Designing a Minibinder for a MADF Domain Protein

A tryptophan flanked by arginines sits in a loop of our target, a MADF domain-containing protein from Araneoidea. A 90-residue minibinder is modeled against this loop and the neighboring helices. All structures and binding outcomes here are computed, not measured.

Target: MINSETLIALVHSNPELWDVGNMNYPNKSRRLKAWVCIAEKLGVTVEAAKSRWTNLRDLFRRELKKTLRMVKETGDPNAHEPRWRHFKSMLYLKDQMAKYETANCLQYDESLYPQTILGEP

Starting binder: NYSKKERHLREDLAEVEAFFERAERRLLRMIRSGRLDPSFLEDLADAFEDVLELVSGDEYADSPELERRRIALVERAERRKAEAERLAAQ

Backbone model:
Amino acid sequence: MINSETLIALVHSNPELWDVGNMNYPNKSRRLKAWVCIAEKLGVTVEAAKSRWTNLRDLFRRELKKTLRMVKETGDPNAHEPRWRHFKSMLYLKDQMAKYETANCLQYDESLYPQTILGEP
Amino acid sequence: NYSKKERHLREDLAEVEAFFERAERRLLRMIRSGRLDPSFLEDLADAFEDVLELVSGDEYADSPELERRRIALVERAERRKAEAERLAAQ
């Protein structure tokens, strides 16, 4: 089993995987190297690590959207407290994803999201 | 605003349903192919547990349609989680 909290921490340590401002963010070779290292530390395949990350990120995006919506509607920054166990550990993604939520009111941009796992036949 | 709240609840539930359906399709593809990687199966079981956690609250209780959908989703996710765990243990 992939330990999700360990995966979350390992991705956090590799900013090219999540920080659009990182100089290596568009660098496919550096991103692959990061994933190989993460997968080795977890004892799983790269495909499995990426699959779990894609699911976690998708769920975090949904929970963040709900939280930001409630804050906007009530004016209370504590209006919604997500129940999902990984939410706090993934908060380092907040600024990148909050920017997407604002932009997506104007235009959808798939290039700013990692693709979900498409390697499954 | 009651109408706005129900629209948001409907959208939120639909998104979790879509996430569940993607995970379910992946499990079914693994079963059909006979490629039963335990690490990947355990990842799917964890995804189904995430679904259960995300719809565990009572915010849908005042809408009979949404509550019916929530209950159906819980039952499906429980079944698929158990299936993925059983296959991973083989």

The binder's first helix runs along target residues from Ser51 to Glu73, while its second reaches Met1, Arg52 and the Arg83-Trp84-Arg85 loop. Each trial changes the parent, meaning the best design so far, and is compared with it.

Trial 1. For the E15G+V16D variant, we'd expect stronger binding than the parent's. In the first helix, Gly15 gives up the salt bridges Glu15 made with target Arg62 and Lys65. Asp16, replacing a valine that only grazed Arg62, pairs with Arg62 and Lys66. The acid may be better placed here, though neither change is tested alone. Both carry forward.

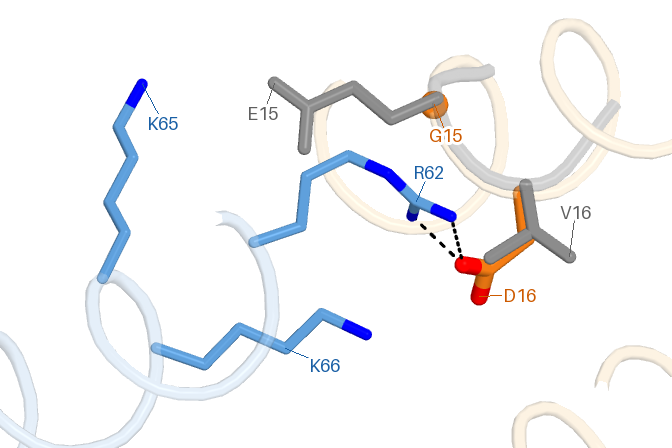
E15G+V16D near target Arg62, Lys65 and Lys66, with old side chains gray, new ones orange and target residues blue. These views use one predicted model apiece and draw its polar contacts as dashes; the discussion ignores those that don't recur across predictions.

Trial 2. The D12Y+G15I variant is predicted to bind much worse, and no reliable pose emerges. In the parent's first helix, Asp12 rests against target Lys66 and pairs with Arg69. Losing that charge, adding bulk at either position, or both could be responsible.

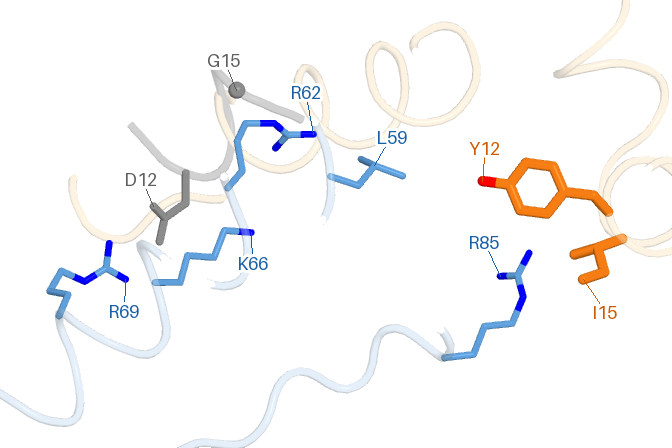
D12Y+G15I laid onto the parent's pose, with target Arg62, Lys66 and Arg69.

Trial 3. Bearing A18R, the binder is expected to bind with about the same strength. Neither alanine nor arginine at this first-helix position makes lasting contact with the target, so the new charge has no partner there. The parent stays.

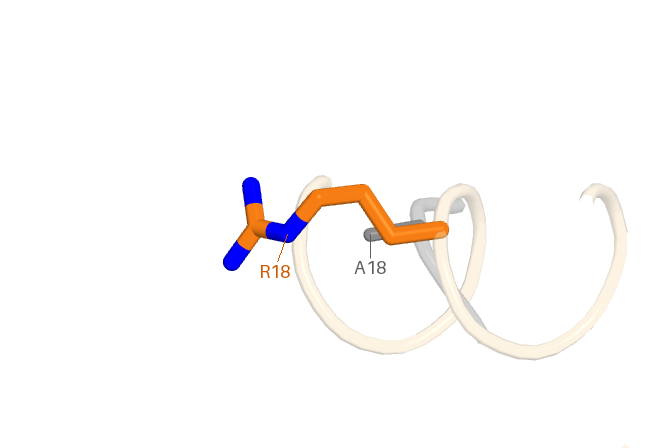
A18R, with no target residue close enough to draw.

Trial 4. With E53A, the predicted interaction suffers badly. Glu53, in the second helix, lies against the target's Arg83-Trp84-Arg85 loop, engaging both the charge and the backbone of Arg85. Alanine manages only a backbone hydrogen bond to Arg83. Binder Asp43 and Asp46 also lose contact with target Arg52, suggesting that the acid anchors the whole helix.

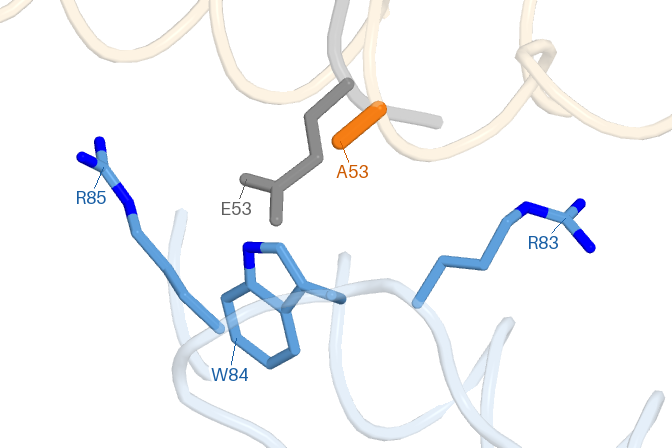
E53A beside target Arg83, Trp84 and Arg85.

Trial 5. Here we model S56E, and it appears to impair binding. Ser56, in a binder loop, only brushes target Arg83. Glu56 makes a backbone hydrogen bond to that arginine but no salt bridge, and binder Glu53 stops packing against it, which may explain the loss.

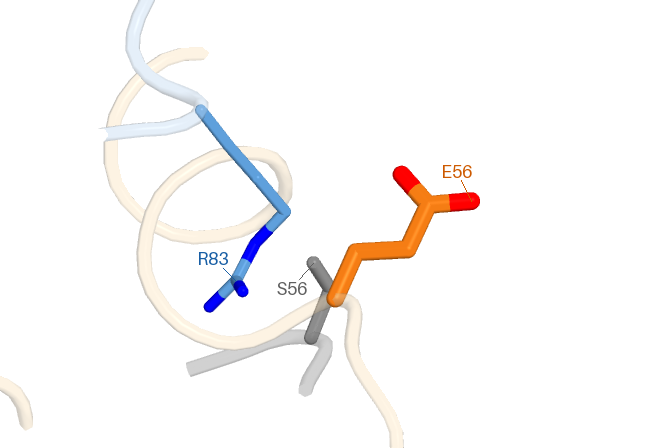
S56E beside target Arg83.

Trial 6. If you make F19Q+G57M, predicted binding goes down sharply. Phe19, in the first helix, covers target Asn55 and Leu59; glutamine still touches Leu59 and hydrogen-bonds to Asn55. In the binder loop, Met57 packs against Arg83, which glycine hardly reached. Second-helix contacts with target Glu47, Ser51 and Arg52 are lost. Removing the ring or the flexible glycine could each be costly.

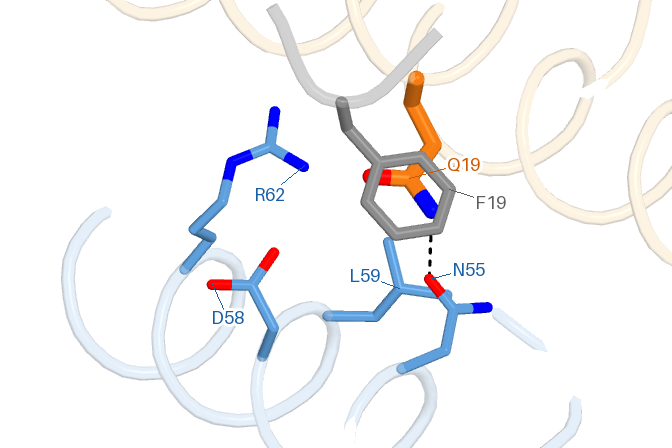
F19Q among target Asn55, Asp58, Leu59 and Arg62.

Trial 7. For R26V+F40Y, we'd expect weaker binding than the parent's. Arg26, in the first helix, hydrogen-bonds to target Ser51, and Phe40, in the second, rests on Glu47 and Ala48. The variant's pose shifts, with both new residues meeting the target's tail around Tyr113. These contacts apparently fail to replace the old ones.

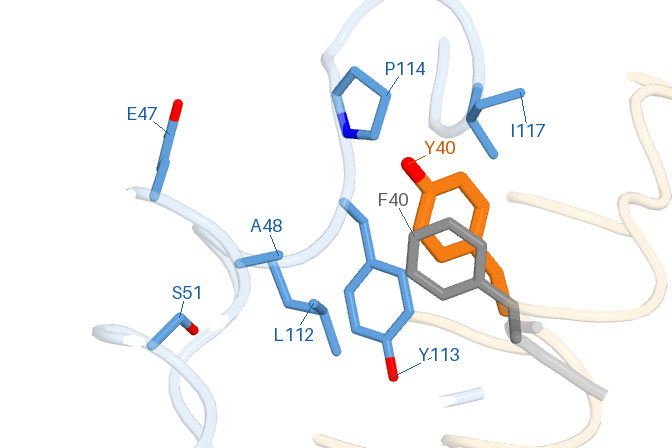
F40Y with target Glu47, Ala48, Tyr113, Pro114 and Ile117.

Trial 8. The A23N variant is predicted to bind better. Ala23, in the first helix, has no steady partner, whereas asparagine reaches target Asn55 and forms a hydrogen bond. Amides suit each other because each can both donate and accept. This change carries forward.

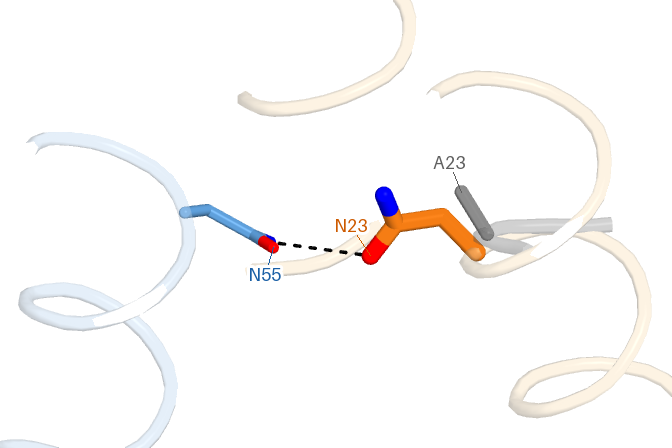
A23N beside target Asn55.

Trial 9. Bearing D46N, the binder is expected to bind more strongly. In the parent's second helix, Asp46 packs against target Arg52. Asparagine keeps that contact, adds Met1, and hydrogen-bonds to Ser4 and the Ile2 backbone. Its amide can donate to a backbone carbonyl, as a carboxylate cannot, which may explain the gain. Asn46 joins the parent.

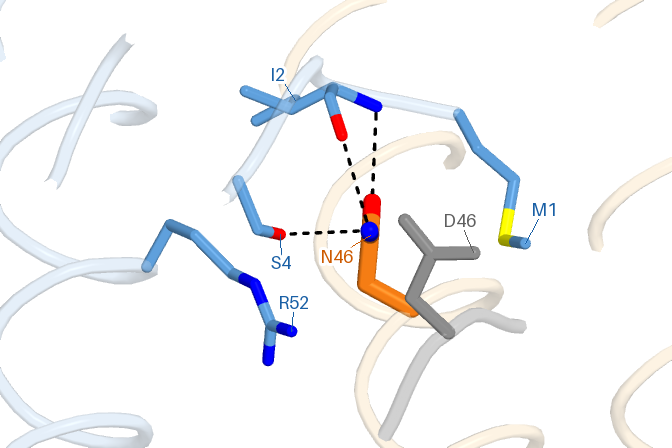
D46N among target Met1, Ile2, Ser4 and Arg52.

Trial 10. With D43A, the predicted interaction is essentially unaffected. Asp43, in the second helix, packs and hydrogen-bonds at target Ser51 and Arg52, which alanine largely abandons. A new hydrogen bond from binder Asp37 to target Thr45 may compensate. The parent keeps Asp43.

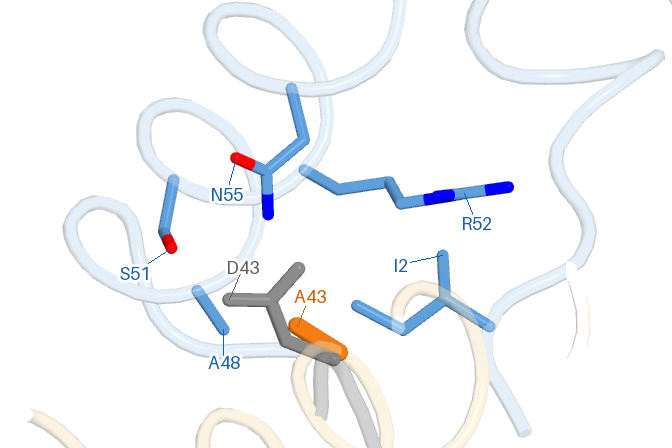
D43A near target Ala48, Ser51 and Arg52.

Trial 11. Modeling E53D appears to leave binding unchanged. The shorter acid lets go of target Arg83 but still packs against Trp84 and keeps its salt bridge and hydrogen bond to Arg85. Read with trial 4, this suggests that the carboxylate matters more than its reach. Glu53 stays.

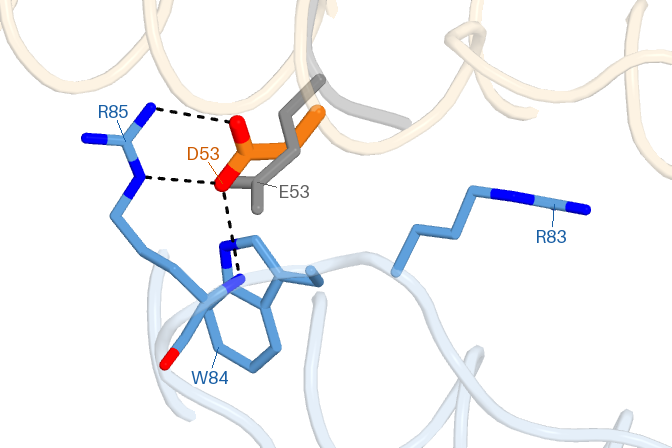
E53D beside target Arg83, Trp84 and Arg85.

Trial 12. If you make R22V+E53D, predicted binding stays put. Asp53 again pairs with target Arg85, while Val22, in the first helix, loses the salt bridge Arg22 made with target Asp58. Since E53D alone is neutral, that bridge seems dispensable. Neither change is kept.

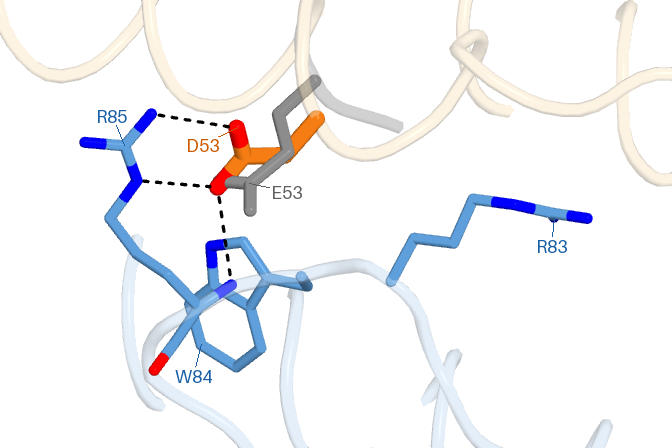
E53D, from the R22V+E53D variant, with target Arg83, Trp84 and Arg85.

Trial 13. For D50S, we'd expect binding to be weaker than the parent's. Like the aspartate, serine at this second-helix position touches target Leu59 and hydrogen-bonds to Trp84, but it cannot form the salt bridge with Arg52. Binder Ser39 also loses target Val44 and Thr45. The missing charge is the likely cause.

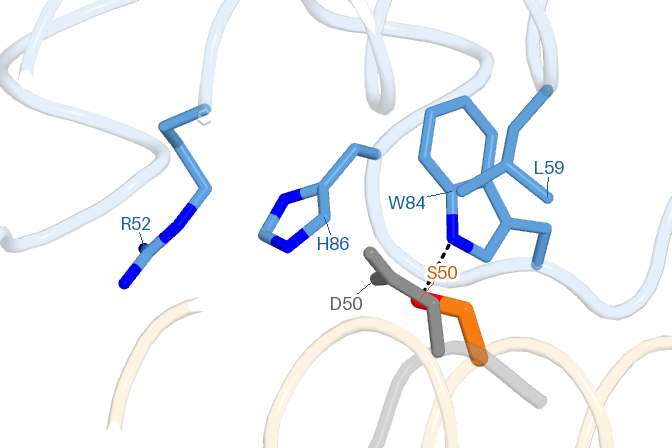
D50S among target Arg52, Leu59, Trp84 and His86.

Trial 14. The N46Y variant is predicted to bind worse. It adopts a different pose, in which Tyr46 meets target Leu59, Glu63 and Trp84, abandoning the asparagine's partners Met1, Ile2, Ser4 and Arg52. The ring is probably too large for the original spot.

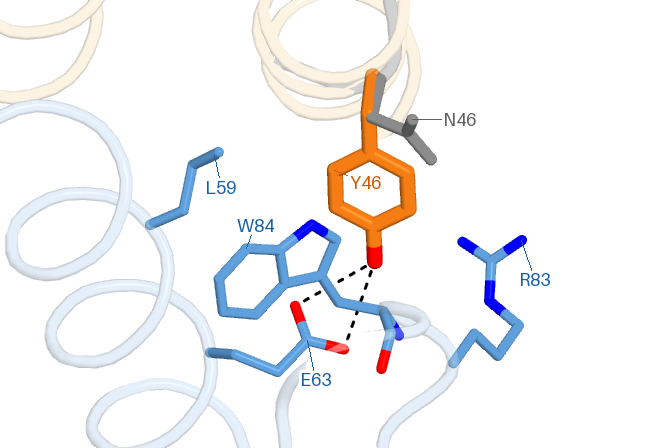
N46Y with target Leu59, Glu63 and Trp84, the old binder laid onto the new pose.

Trial 15. Bearing E59R, the binder should, by prediction, bind about as strongly as the parent. This loop residue trades a salt bridge with target Arg83 for a place near the like charges of Lys66 and Arg69. The contacts do not explain why this is tolerated. Glu59 stays.

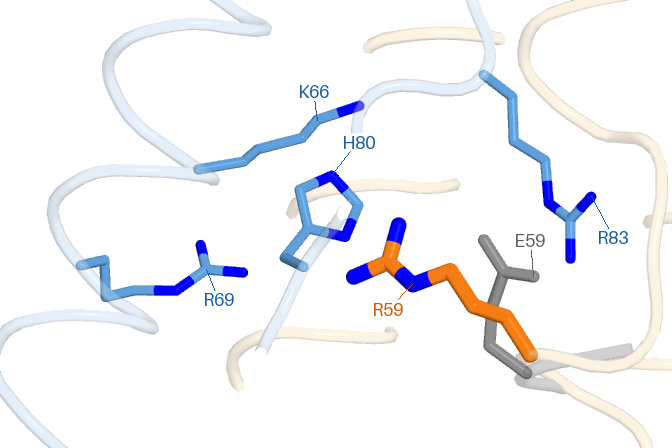
E59R with target Lys66, Arg69 and Arg83.

Trial 16. With N23D, the predicted interaction suffers greatly. Aspartate keeps the asparagine's shape but loses its hydrogen bond to target Asn55, and binder Asn46 loses its bond to target Ser4. Position 23 seems to favor a neutral hydrogen-bond donor, with an unpaired charge perhaps adding a penalty.

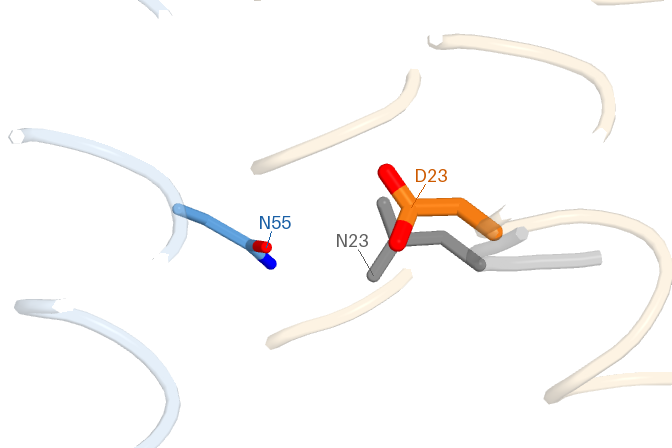
N23D beside target Asn55.

Trial 17. Modeling F40L appears to leave binding about the same. Leucine rests on target Glu47 and Ala48 just as phenylalanine does, so nonpolar bulk seems sufficient without a ring. Phe40 stays.

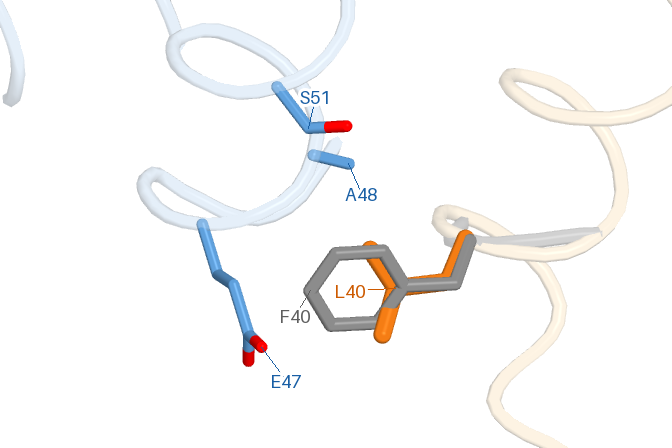
F40L near target Glu47, Ala48 and Ser51.

The best design is that of trial 9, carrying E15G+V16D+A23N+D46N. It has a confidently modeled interface and is predicted to bind far better than the start.

Final binder: NYSKKERHLREDLAGDEAFFERNERRLLRMIRSGRLDPSFLEDLANAFEDVLELVSGDEYADSPELERRRIALVERAERRKAEAERLAAQ

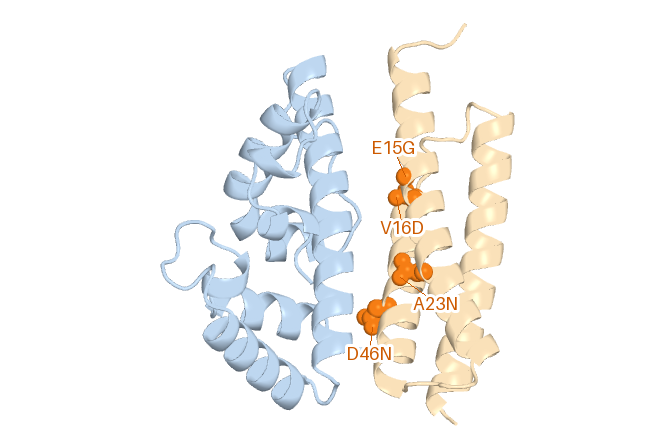
The final complex, with the target pale blue, the binder pale orange and side chains differing from the start as orange spheres.

For this target, the predictions favor acids facing its arginines: glutamate or aspartate at binder position 53 for Arg85, and aspartate at 50 for Arg52 and the neighboring Trp84. They also favor neutral amides, with binder Asn23 meeting target Asn55 and binder Asn46 meeting the target's N-terminus. Binder position 40 takes phenylalanine or leucine. Binder Asp12, Gly15, Asp16, Phe19, Arg26 and Gly57 belong to the favored design too, although the evidence for each comes from paired changes. Binder positions 18, 22, 43 and 59 look tolerant.

The predictions disfavor removing the charge at binder position 50 or 53, placing an acid at 23 or 56, and putting tyrosine at 46. Although the site is rich in positive charge, an acid appears to help mainly where it finds a salt-bridge partner.